# Substitutions in an antibody against a FeoA-like protein

The surface this antibody covers runs from a helix, across a loop, onto neighbouring strands, mixing charged side chains with tyrosine and methionine. It belongs to the target, a ferrous iron transporter FeoA-like domain-containing protein.

Target sequence: MKTLKDVKCGESVKVVKLHGQGAIKRRFMDMGITKGTEVYIRKVAPLGDPVEINVRGYELSLRKEDALMIEVD

Starting antibody variable domains: VH: QVQLQESGAELVRPGASVKLSCKASGYSFTSYVMNWVKQRPGQGLEWIGNIFPVNGKINYNQKFKDKATLTVDKSSNTAYIQLSSPTSEDSAVYYCTRAGPRGDYWGQGTTLTVSA VL: DIQLTQSPALMSASPGEKVTMTCSASSSVSNMYWYQQKPRSSPKPWIYLTSNLASGVPARFSGSGSGTSYSLTISSMEAEDAATYYCQQMRYPSWTFGGGTKLELK

Structure prediction before any mutation:
Amino acid sequence: MKTLKDVKCGESVKVVKLHGQGAIKRRFMDMGITKGTEVYIRKVAPLGDPVEINVRGYELSLRKEDALMIEVD
Amino acid sequence: QVQLQESGAELVRPGASVKLSCKASGYSFTSYVMNWVKQRPGQGLEWIGNIFPVNGKINYNQKFKDKATLTVDKSSNTAYIQLSSPTSEDSAVYYCTRAGPRGDYWGQGTTLTVSA
Amino acid sequence: DIQLTQSPALMSASPGEKVTMTCSASSSVSNMYWYQQKPRSSPKPWIYLTSNLASGVPARFSGSGSGTSYSLTISSMEAEDAATYYCQQMRYPSWTFGGGTKLELK
Repeated sequence: MKTLKDVKCGESVKVVKLHGQGAIKRRFMDMGITKGTEVYIRKVAPLGDPVEINVRGYELSLRKEDALMIEVD
Repeated sequence: QVQLQESGAELVRPGASVKLSCKASGYSFTSYVMNWVKQRPGQGLEWIGNIFPVNGKINYNQKFKDKATLTVDKSSNTAYIQLSSPTSEDSAVYYCTRAGPRGDYWGQGTTLTVSA
Repeated sequence: DIQLTQSPALMSASPGEKVTMTCSASSSVSNMYWYQQKPRSSPKPWIYLTSNLASGVPARFSGSGSGTSYSLTISSMEAEDAATYYCQQMRYPSWTFGGGTKLELK
């Protein structure tokens, strides 16, 4: 299973599935991170946390645990 | 080429609701958030809010929550801003704008004049 | 909300002078974006992702900074650079603009 954490800086991927339940999943959907969404990885810190992304034209910084919940193609 | 074509200048009386449009082309309309920005004569830029065309979700600047209503029509790739009960404070240029990973695209702006 | 404070609000420079203007954020942001605006024109994207020049922007412009402190620099002032410059941040869910720096030709 490939997650958003596994994506290299400078690459774009598409979301396949959101893992998790309840508030976490609703948070991702509210931020526009849904199935089929294109995500561009702008920067990954040396320890893999945080991951800075561009989604739908806005900036978002994700914790490693959040990035692990986002399965990509 | 990404283009944002805004509607023409409007002159309205106080209280007469007005709706401005922004037609997008050159990209997948539902893939990006559309933003609206206000600029009064001689003043700076104010973010009004944004709308997600994919699902209609809106985030407003609290200052504009009771003034502006953002909508989209996905079939025509058009975003709208409607201003309720306009006053002279609403006289400004209104821009639609869409950001992406390599920068922004801006409409040409629509001048709204509210006068008695 | 993240507030952006631009300094100075107004400045002048002669042709050939180095120009530096700053943008301070009330809390840390990932990047800063800059716009150039001339009278009766829409704002034009100028610098994105803190240090990248938008298409058509002269190489004499540069951007730098991190966290809460960002700057726009013109290595050698040209007459066409007289304009108002706005900084902006794009952290979800909302955008914020600075109040602008008006740069005049001396």

All structures and binding changes here are computational predictions, not observations. Antibody residues carry HC (heavy chain) or LC (light chain), and unprefixed residues are the target's. Numbering is sequential along each chain. CDRs are the antibody's binding loops, and the baseline is the best design so far.

## Round 1: HC p.Ser31Gln + p.Tyr32Thr + p.Pro101Ser

Q: Do these substitutions make the antibody a weaker binder?

A: Yes, it is predicted to be weaker. In CDR-H1, HC Ser31 grazes Arg56 and HC Tyr32 rests against it, while HC Pro101 in CDR-H3 meets Tyr40 and Asn54. Removing both rings may cost packing, but the variant has no reliable pose to confirm this. The baseline stays.

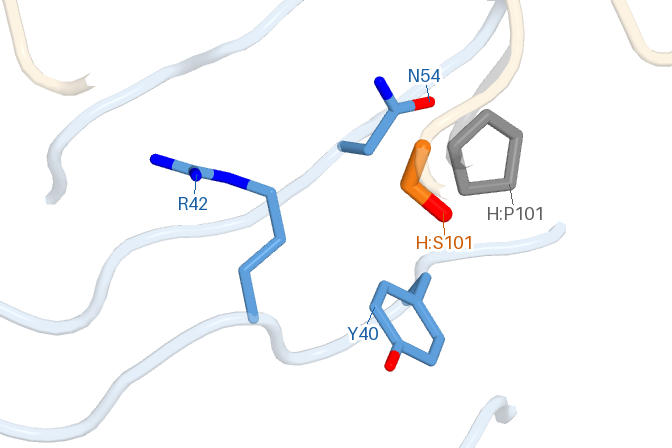
HC p.Pro101Ser near Tyr40, Arg42 and Asn54, with the old side chain gray, the new one orange and target residues blue. Here and below, any dashes link polar atoms that lie close in one sampled model; the discussion ignores those that don't recur across predictions.

## Round 2: HC p.Tyr32Asp

Q: In which direction does this substitution shift affinity?

A: Downward; predicted affinity drops, and the baseline stands. Aspartate might seem a natural partner for positive Arg56, but it lacks the broad face that HC Tyr32 lays against that residue. With no trustworthy pose, lost packing remains an inference.

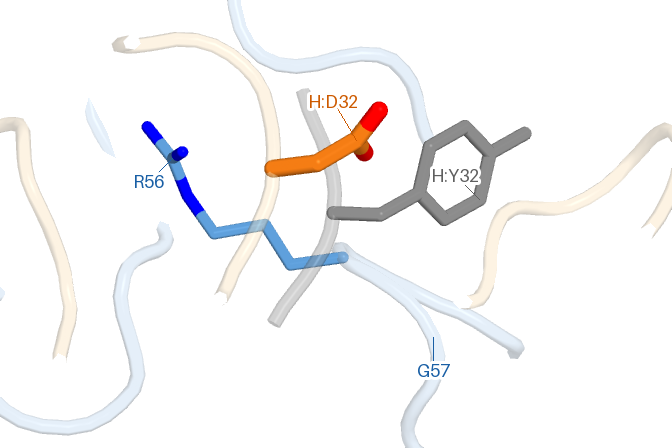
HC p.Tyr32Asp beside Arg56 and Gly57.

## Round 3: HC p.Ser31Tyr + p.Val54Leu

Q: Does this pair raise, lower or preserve binding?

A: It lowers predicted binding and is dropped. HC Ser31 and HC Val54, in CDR-H2, both border Arg56. Enlarging them together may crowd the arginine, although the variant cannot be placed with confidence.

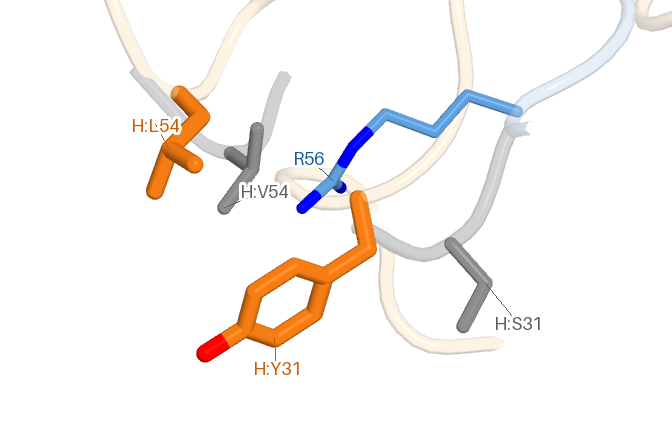
HC p.Ser31Tyr + p.Val54Leu around Arg56.

## Round 4: HC p.Ser31Asp + p.Pro101Arg

Q: Does this pair make a weaker binder?

A: No, a stronger one is predicted. HC Asp31 turns a glancing contact with Arg56 into a backbone hydrogen bond. HC Arg101 keeps proline's contacts with Tyr40 and Asn54 and also hydrogen-bonds to Ser12, while HC Phe52 loses touch with Arg56. Either negative charge near Arg56 or longer reach from CDR-H3 could help. Both substitutions enter the baseline.

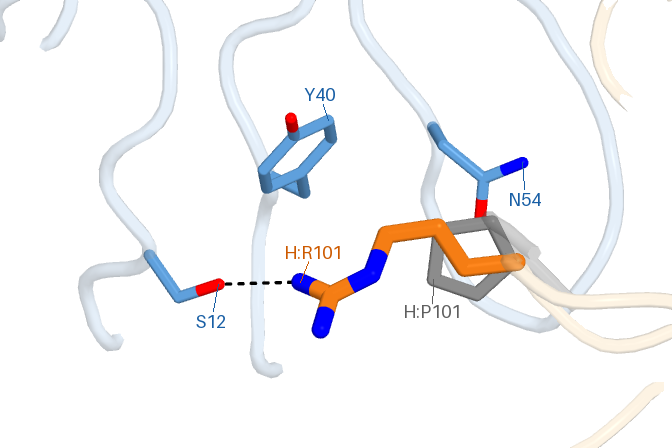
HC p.Pro101Arg with Ser12, Tyr40 and Asn54.

## Round 5: HC p.Tyr32Gln + p.Phe52Met + LC p.Arg91Tyr

Q: Which way do these substitutions move affinity?

A: Neither way; predicted affinity is about the same. HC Gln32 stays against Arg56 and hydrogen-bonds to the Gly57 backbone. HC Met52 keeps Met31 but trades Tyr58 for Gly32 and Arg56. In CDR-L3, LC Tyr91 settles closer to Glu59 and Ser61 and hydrogen-bonds to Glu52. These gains may offset losing the heavy-chain rings. The baseline stays.

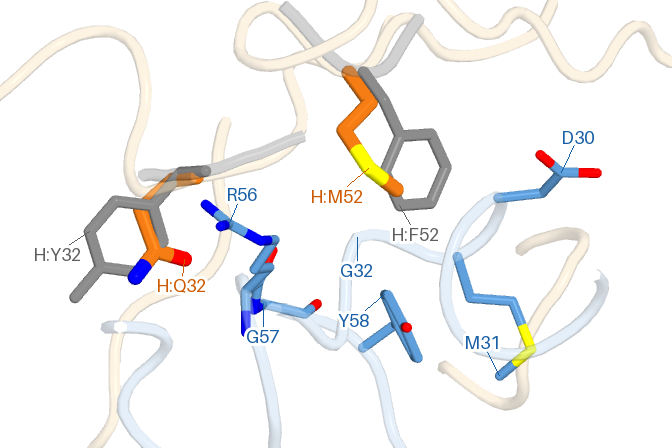
HC p.Tyr32Gln + p.Phe52Met near Met31, Gly32, Arg56, Gly57 and Tyr58.

## Round 6: HC p.Tyr32Phe + p.Ala99Gly + LC p.Ser30Asn

Q: Is binding raised, lowered or preserved?

A: Raised, in the prediction. HC Phe32 covers Gly57 as well as Arg56, while HC Gly99, lacking alanine's methyl, now only brushes Gly57. In CDR-L1, LC Asn30 exchanges a backbone hydrogen bond to Arg42 for a bond to Ser61 and contact with Glu52 and Glu59. Its longer amide plausibly suits these polar strands, but the effects cannot be separated. All three carry forward.

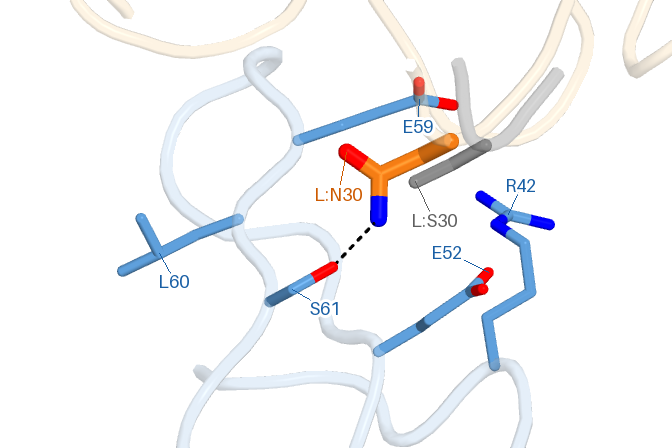
LC p.Ser30Asn among Arg42, Glu52, Glu59 and Ser61.

## Round 7: HC p.Phe52Leu

Q: Does leucine here weaken binding?

A: No, modelled binding strengthens, giving a new baseline. HC Leu52 keeps the ring's contacts with Met31 and Arg56 but releases Gly32 and Tyr58. Elsewhere, HC Asp31 gains a salt bridge with Arg56, HC Val33 meets Gly57, and LC Asn31 hydrogen-bonds to Glu52. HC Thr30 and HC Val54 lose contacts with Arg56, as does HC Phe32 with Gly57. A smaller hydrophobic side chain may let the interface resettle more favorably.

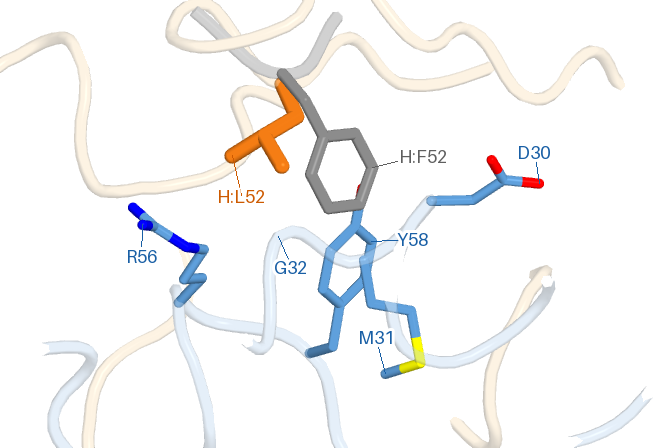
HC p.Phe52Leu with Met31, Gly32, Arg56 and Tyr58.

## Round 8: LC p.Tyr92Asn

Q: In which direction does affinity shift?

A: In neither; computed affinity holds roughly level. LC Tyr92 lies against Arg27, Met31 and Tyr58 and pairs backbones with Glu59. LC Asn92 retains only Met31 and adds Leu60, while LC Leu49 picks up Lys43 and Glu52, perhaps compensating. The baseline keeps tyrosine.

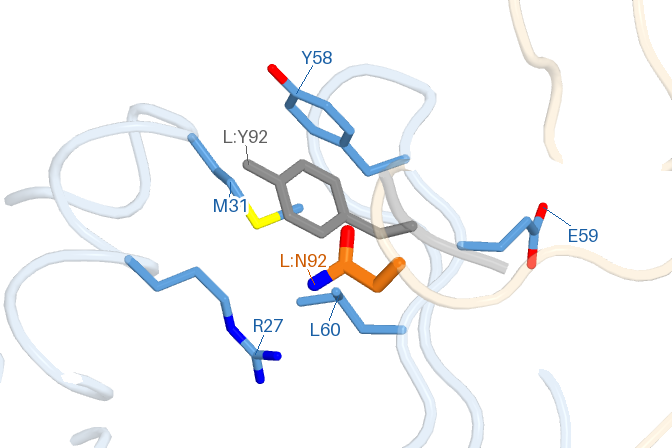
LC p.Tyr92Asn with Arg27, Met31, Tyr58, Glu59 and Leu60.

## Round 9: HC p.Asn59Leu + LC p.Tyr92Ser

Q: Does this pair raise, lower or preserve binding?

A: It lowers predicted binding sharply and is discarded. HC Asn59 only skims Tyr58, whereas LC Tyr92 spans helix and strand. Since asparagine is tolerated at the light-chain position, ring loss alone is an incomplete explanation. Serine may be too small, or HC Leu59 may fit poorly; no dependable pose settles it.

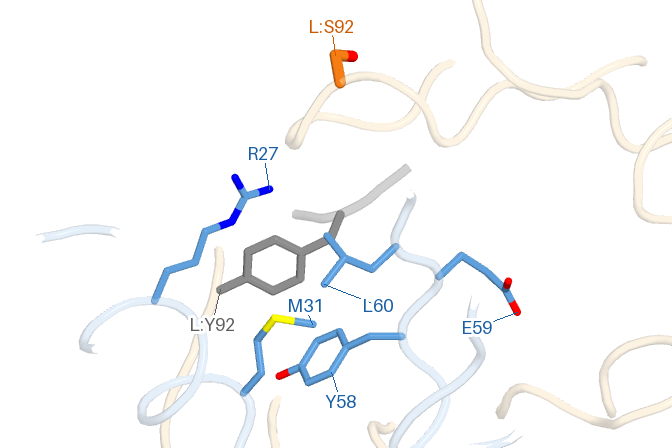
LC p.Tyr92Ser laid onto the earlier design's pose, near Arg27, Met31, Tyr58 and Glu59.

## Round 10: HC p.Gly99Ser + LC p.Tyr33Trp + p.Leu49Ser

Q: Do these substitutions make a weaker binder?

A: No, predicted binding is essentially unchanged. HC Ser99 and LC Trp33, both larger than before, firm up faint contacts with Gly57 and Glu59 respectively. In CDR-L2, LC Ser49 hydrogen-bonds to Arg42 where leucine leans on it. Arginine accepts either kind of contact, so the trade may be even. The baseline stays.

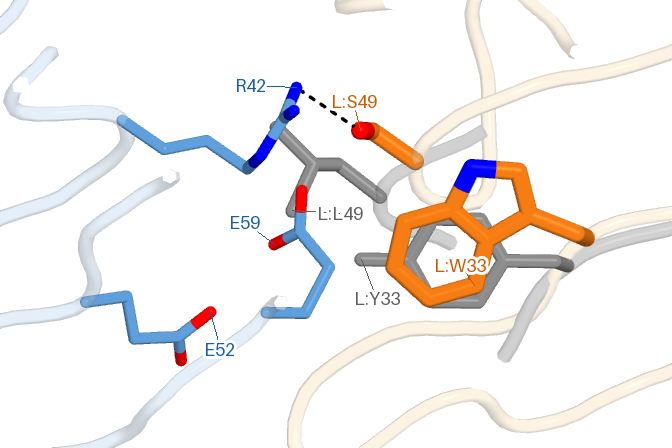
LC p.Tyr33Trp + p.Leu49Ser with Arg42, Glu52 and Glu59.

## Round 11: HC p.Val33Glu + LC p.Asn30Val

Q: Which way does this pair move affinity?

A: Downward; predicted affinity falls steeply, so neither is kept. HC Glu33 retains the backbone bond with Arg56 and contact with Tyr58 but leaves Gly57. LC Val30 loses the hydrogen bond to Ser61. Despite some new contacts, the HC Asp31 salt bridge and the LC Asn31 bond to Glu52 also disappear. Putting charge into a packed site, removing a polar partner, or both could be responsible.

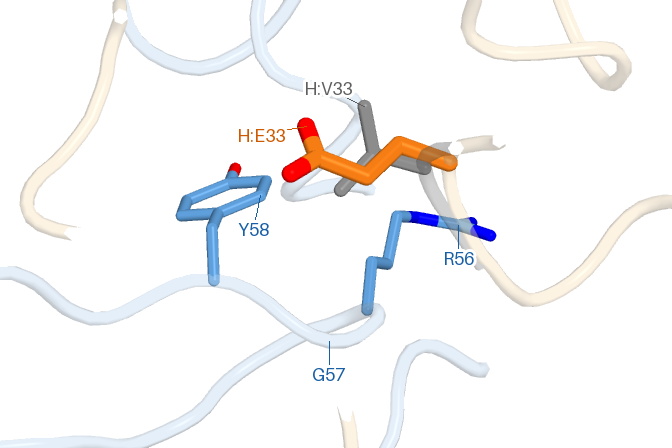
HC p.Val33Glu beside Arg56, Gly57 and Tyr58.

## Round 12: HC p.Asp31Tyr + p.Arg101Met + p.Arg102Gln

Q: Is binding raised, lowered or preserved?

A: Greatly lowered, by prediction. In the baseline, HC Asp31 forms a salt bridge with Arg56, and HC Arg101 now forms one with Glu38 besides bonding to Ser12. HC Arg102 merely grazes Arg42. Neutral replacements cannot make those bridges, a likely cost, though the variant's pose is uncertain. The baseline stands.

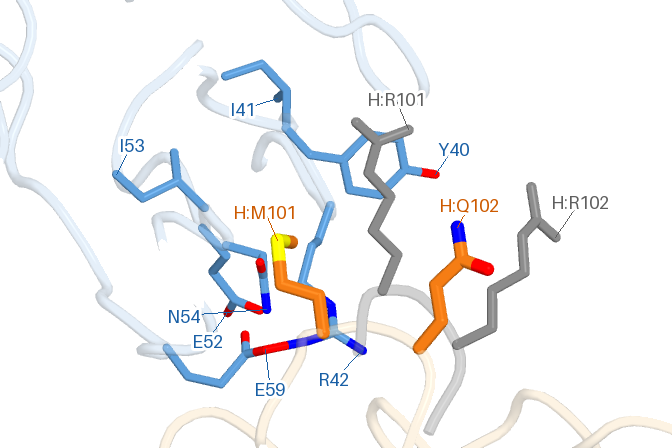
HC p.Arg101Met + p.Arg102Gln laid onto the earlier design's pose, near Tyr40, Arg42 and Asn54.

## Round 13: LC p.Met90Arg + p.Arg91Lys

Q: Does this pair weaken binding?

A: No, stronger binding is predicted, and both join the baseline. Like their predecessors, LC Arg90 rests on Glu59 and LC Lys91 skims it. LC Tyr33 gains packing there, while HC Arg101 loses a backbone bond to Arg42. Extra positive charge near Glu59 may help, but the contacts do not clearly explain the gain.

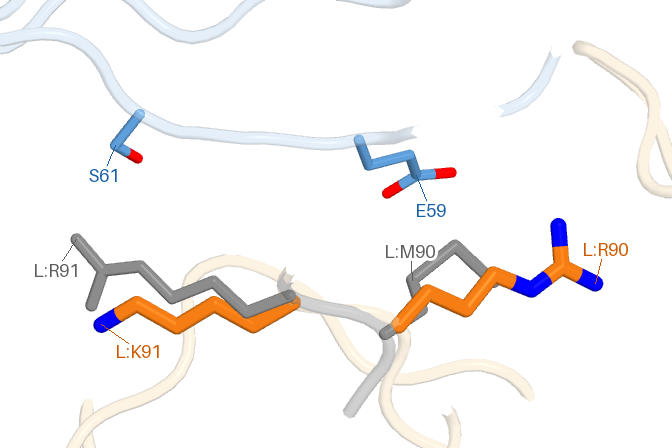
LC p.Met90Arg + p.Arg91Lys near Glu59 and Ser61.

## Round 14: HC p.Phe32Lys + p.Asn55Leu

Q: In which direction does affinity shift?

A: Downward; affinity is expected to drop. HC Leu55 touches Asp30 but cannot reproduce asparagine's hydrogen bonds to the Met29 and Asp30 backbone. HC Lys32 still meets Arg56, bringing like charges together. Either could hurt. The HC Asp31 backbone bond also goes, along with packing by HC Leu52 on Met31 and HC Lys57 on Asp30. The baseline stays.

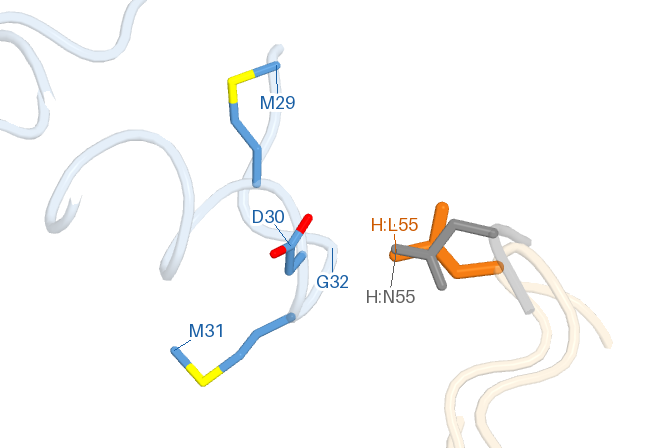
HC p.Asn55Leu beside Met29, Asp30, Met31 and Gly32.

## Round 15: HC p.Lys57Asn + LC p.Asn31Thr

Q: Does this pair raise, lower or preserve binding?

A: It lowers predicted binding severely and is dropped. The pose shifts: HC Asn57 hydrogen-bonds to Glu52 in place of lysine's salt bridge with Asp30, and LC Thr31 loses Glu52 without finding a steady partner. HC Arg101 also parts from Ser12 and Glu38. The replaced residues may together help hold the antibody's orientation.

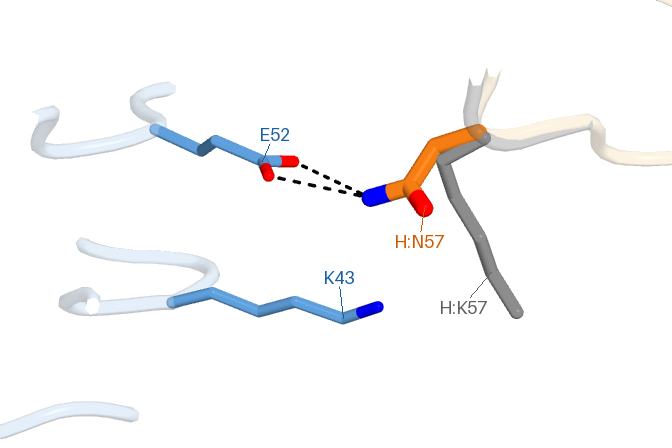
HC p.Lys57Asn near Lys43 and Glu52, with the old binder laid onto the new pose.

## The resulting design

The best design comes from round 13 and is predicted to bind far better than the start. It carries HC p.Ser31Asp + p.Tyr32Phe + p.Phe52Leu + p.Ala99Gly + p.Pro101Arg and LC p.Ser30Asn + p.Met90Arg + p.Arg91Lys.

Final sequences: VH: QVQLQESGAELVRPGASVKLSCKASGYSFTDFVMNWVKQRPGQGLEWIGNILPVNGKINYNQKFKDKATLTVDKSSNTAYIQLSSPTSEDSAVYYCTRGGRRGDYWGQGTTLTVSA VL: DIQLTQSPALMSASPGEKVTMTCSASSSVNNMYWYQQKPRSSPKPWIYLTSNLASGVPARFSGSGSGTSYSLTISSMEAEDAATYYCQQRKYPSWTFGGGTKLELK

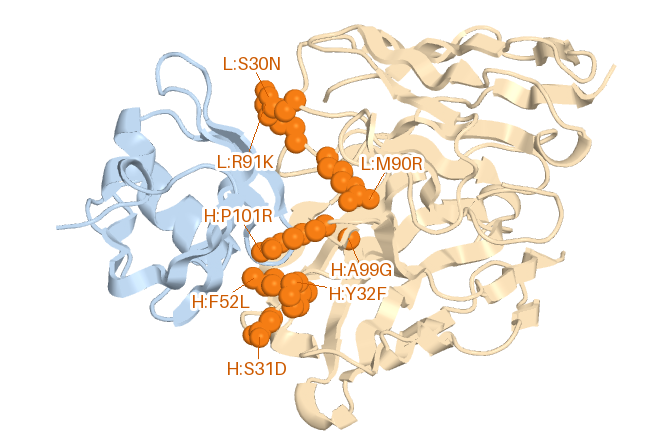
The whole final complex, with the target pale blue, the antibody pale orange and side chains that differ from the start as orange spheres.

## What this target wants

The predictions favor surrounding the Arg56 loop with acidic HC Asp31, aromatic HC Phe32 and compact hydrophobic HC Val33 and HC Leu52. That leucine is the only gain isolated by a single substitution.

Around this center, they favor complementary charge and hydrogen bonding: HC Asn55 and HC Lys57 at the helix, HC Arg101 toward Ser12 and Glu38, and LC Asn30, LC Asn31, LC Tyr33 and LC Arg90 along the strands bearing Glu52 and Glu59. LC Tyr92 packs broadly, though asparagine serves about as well.

The predictions disfavor aspartate at HC position 32. Less certainly, because the evidence comes from combined substitutions, they also argue against tyrosine at HC position 31, charge at HC position 33, and stripping away the side chains that supply salt bridges and hydrogen bonds.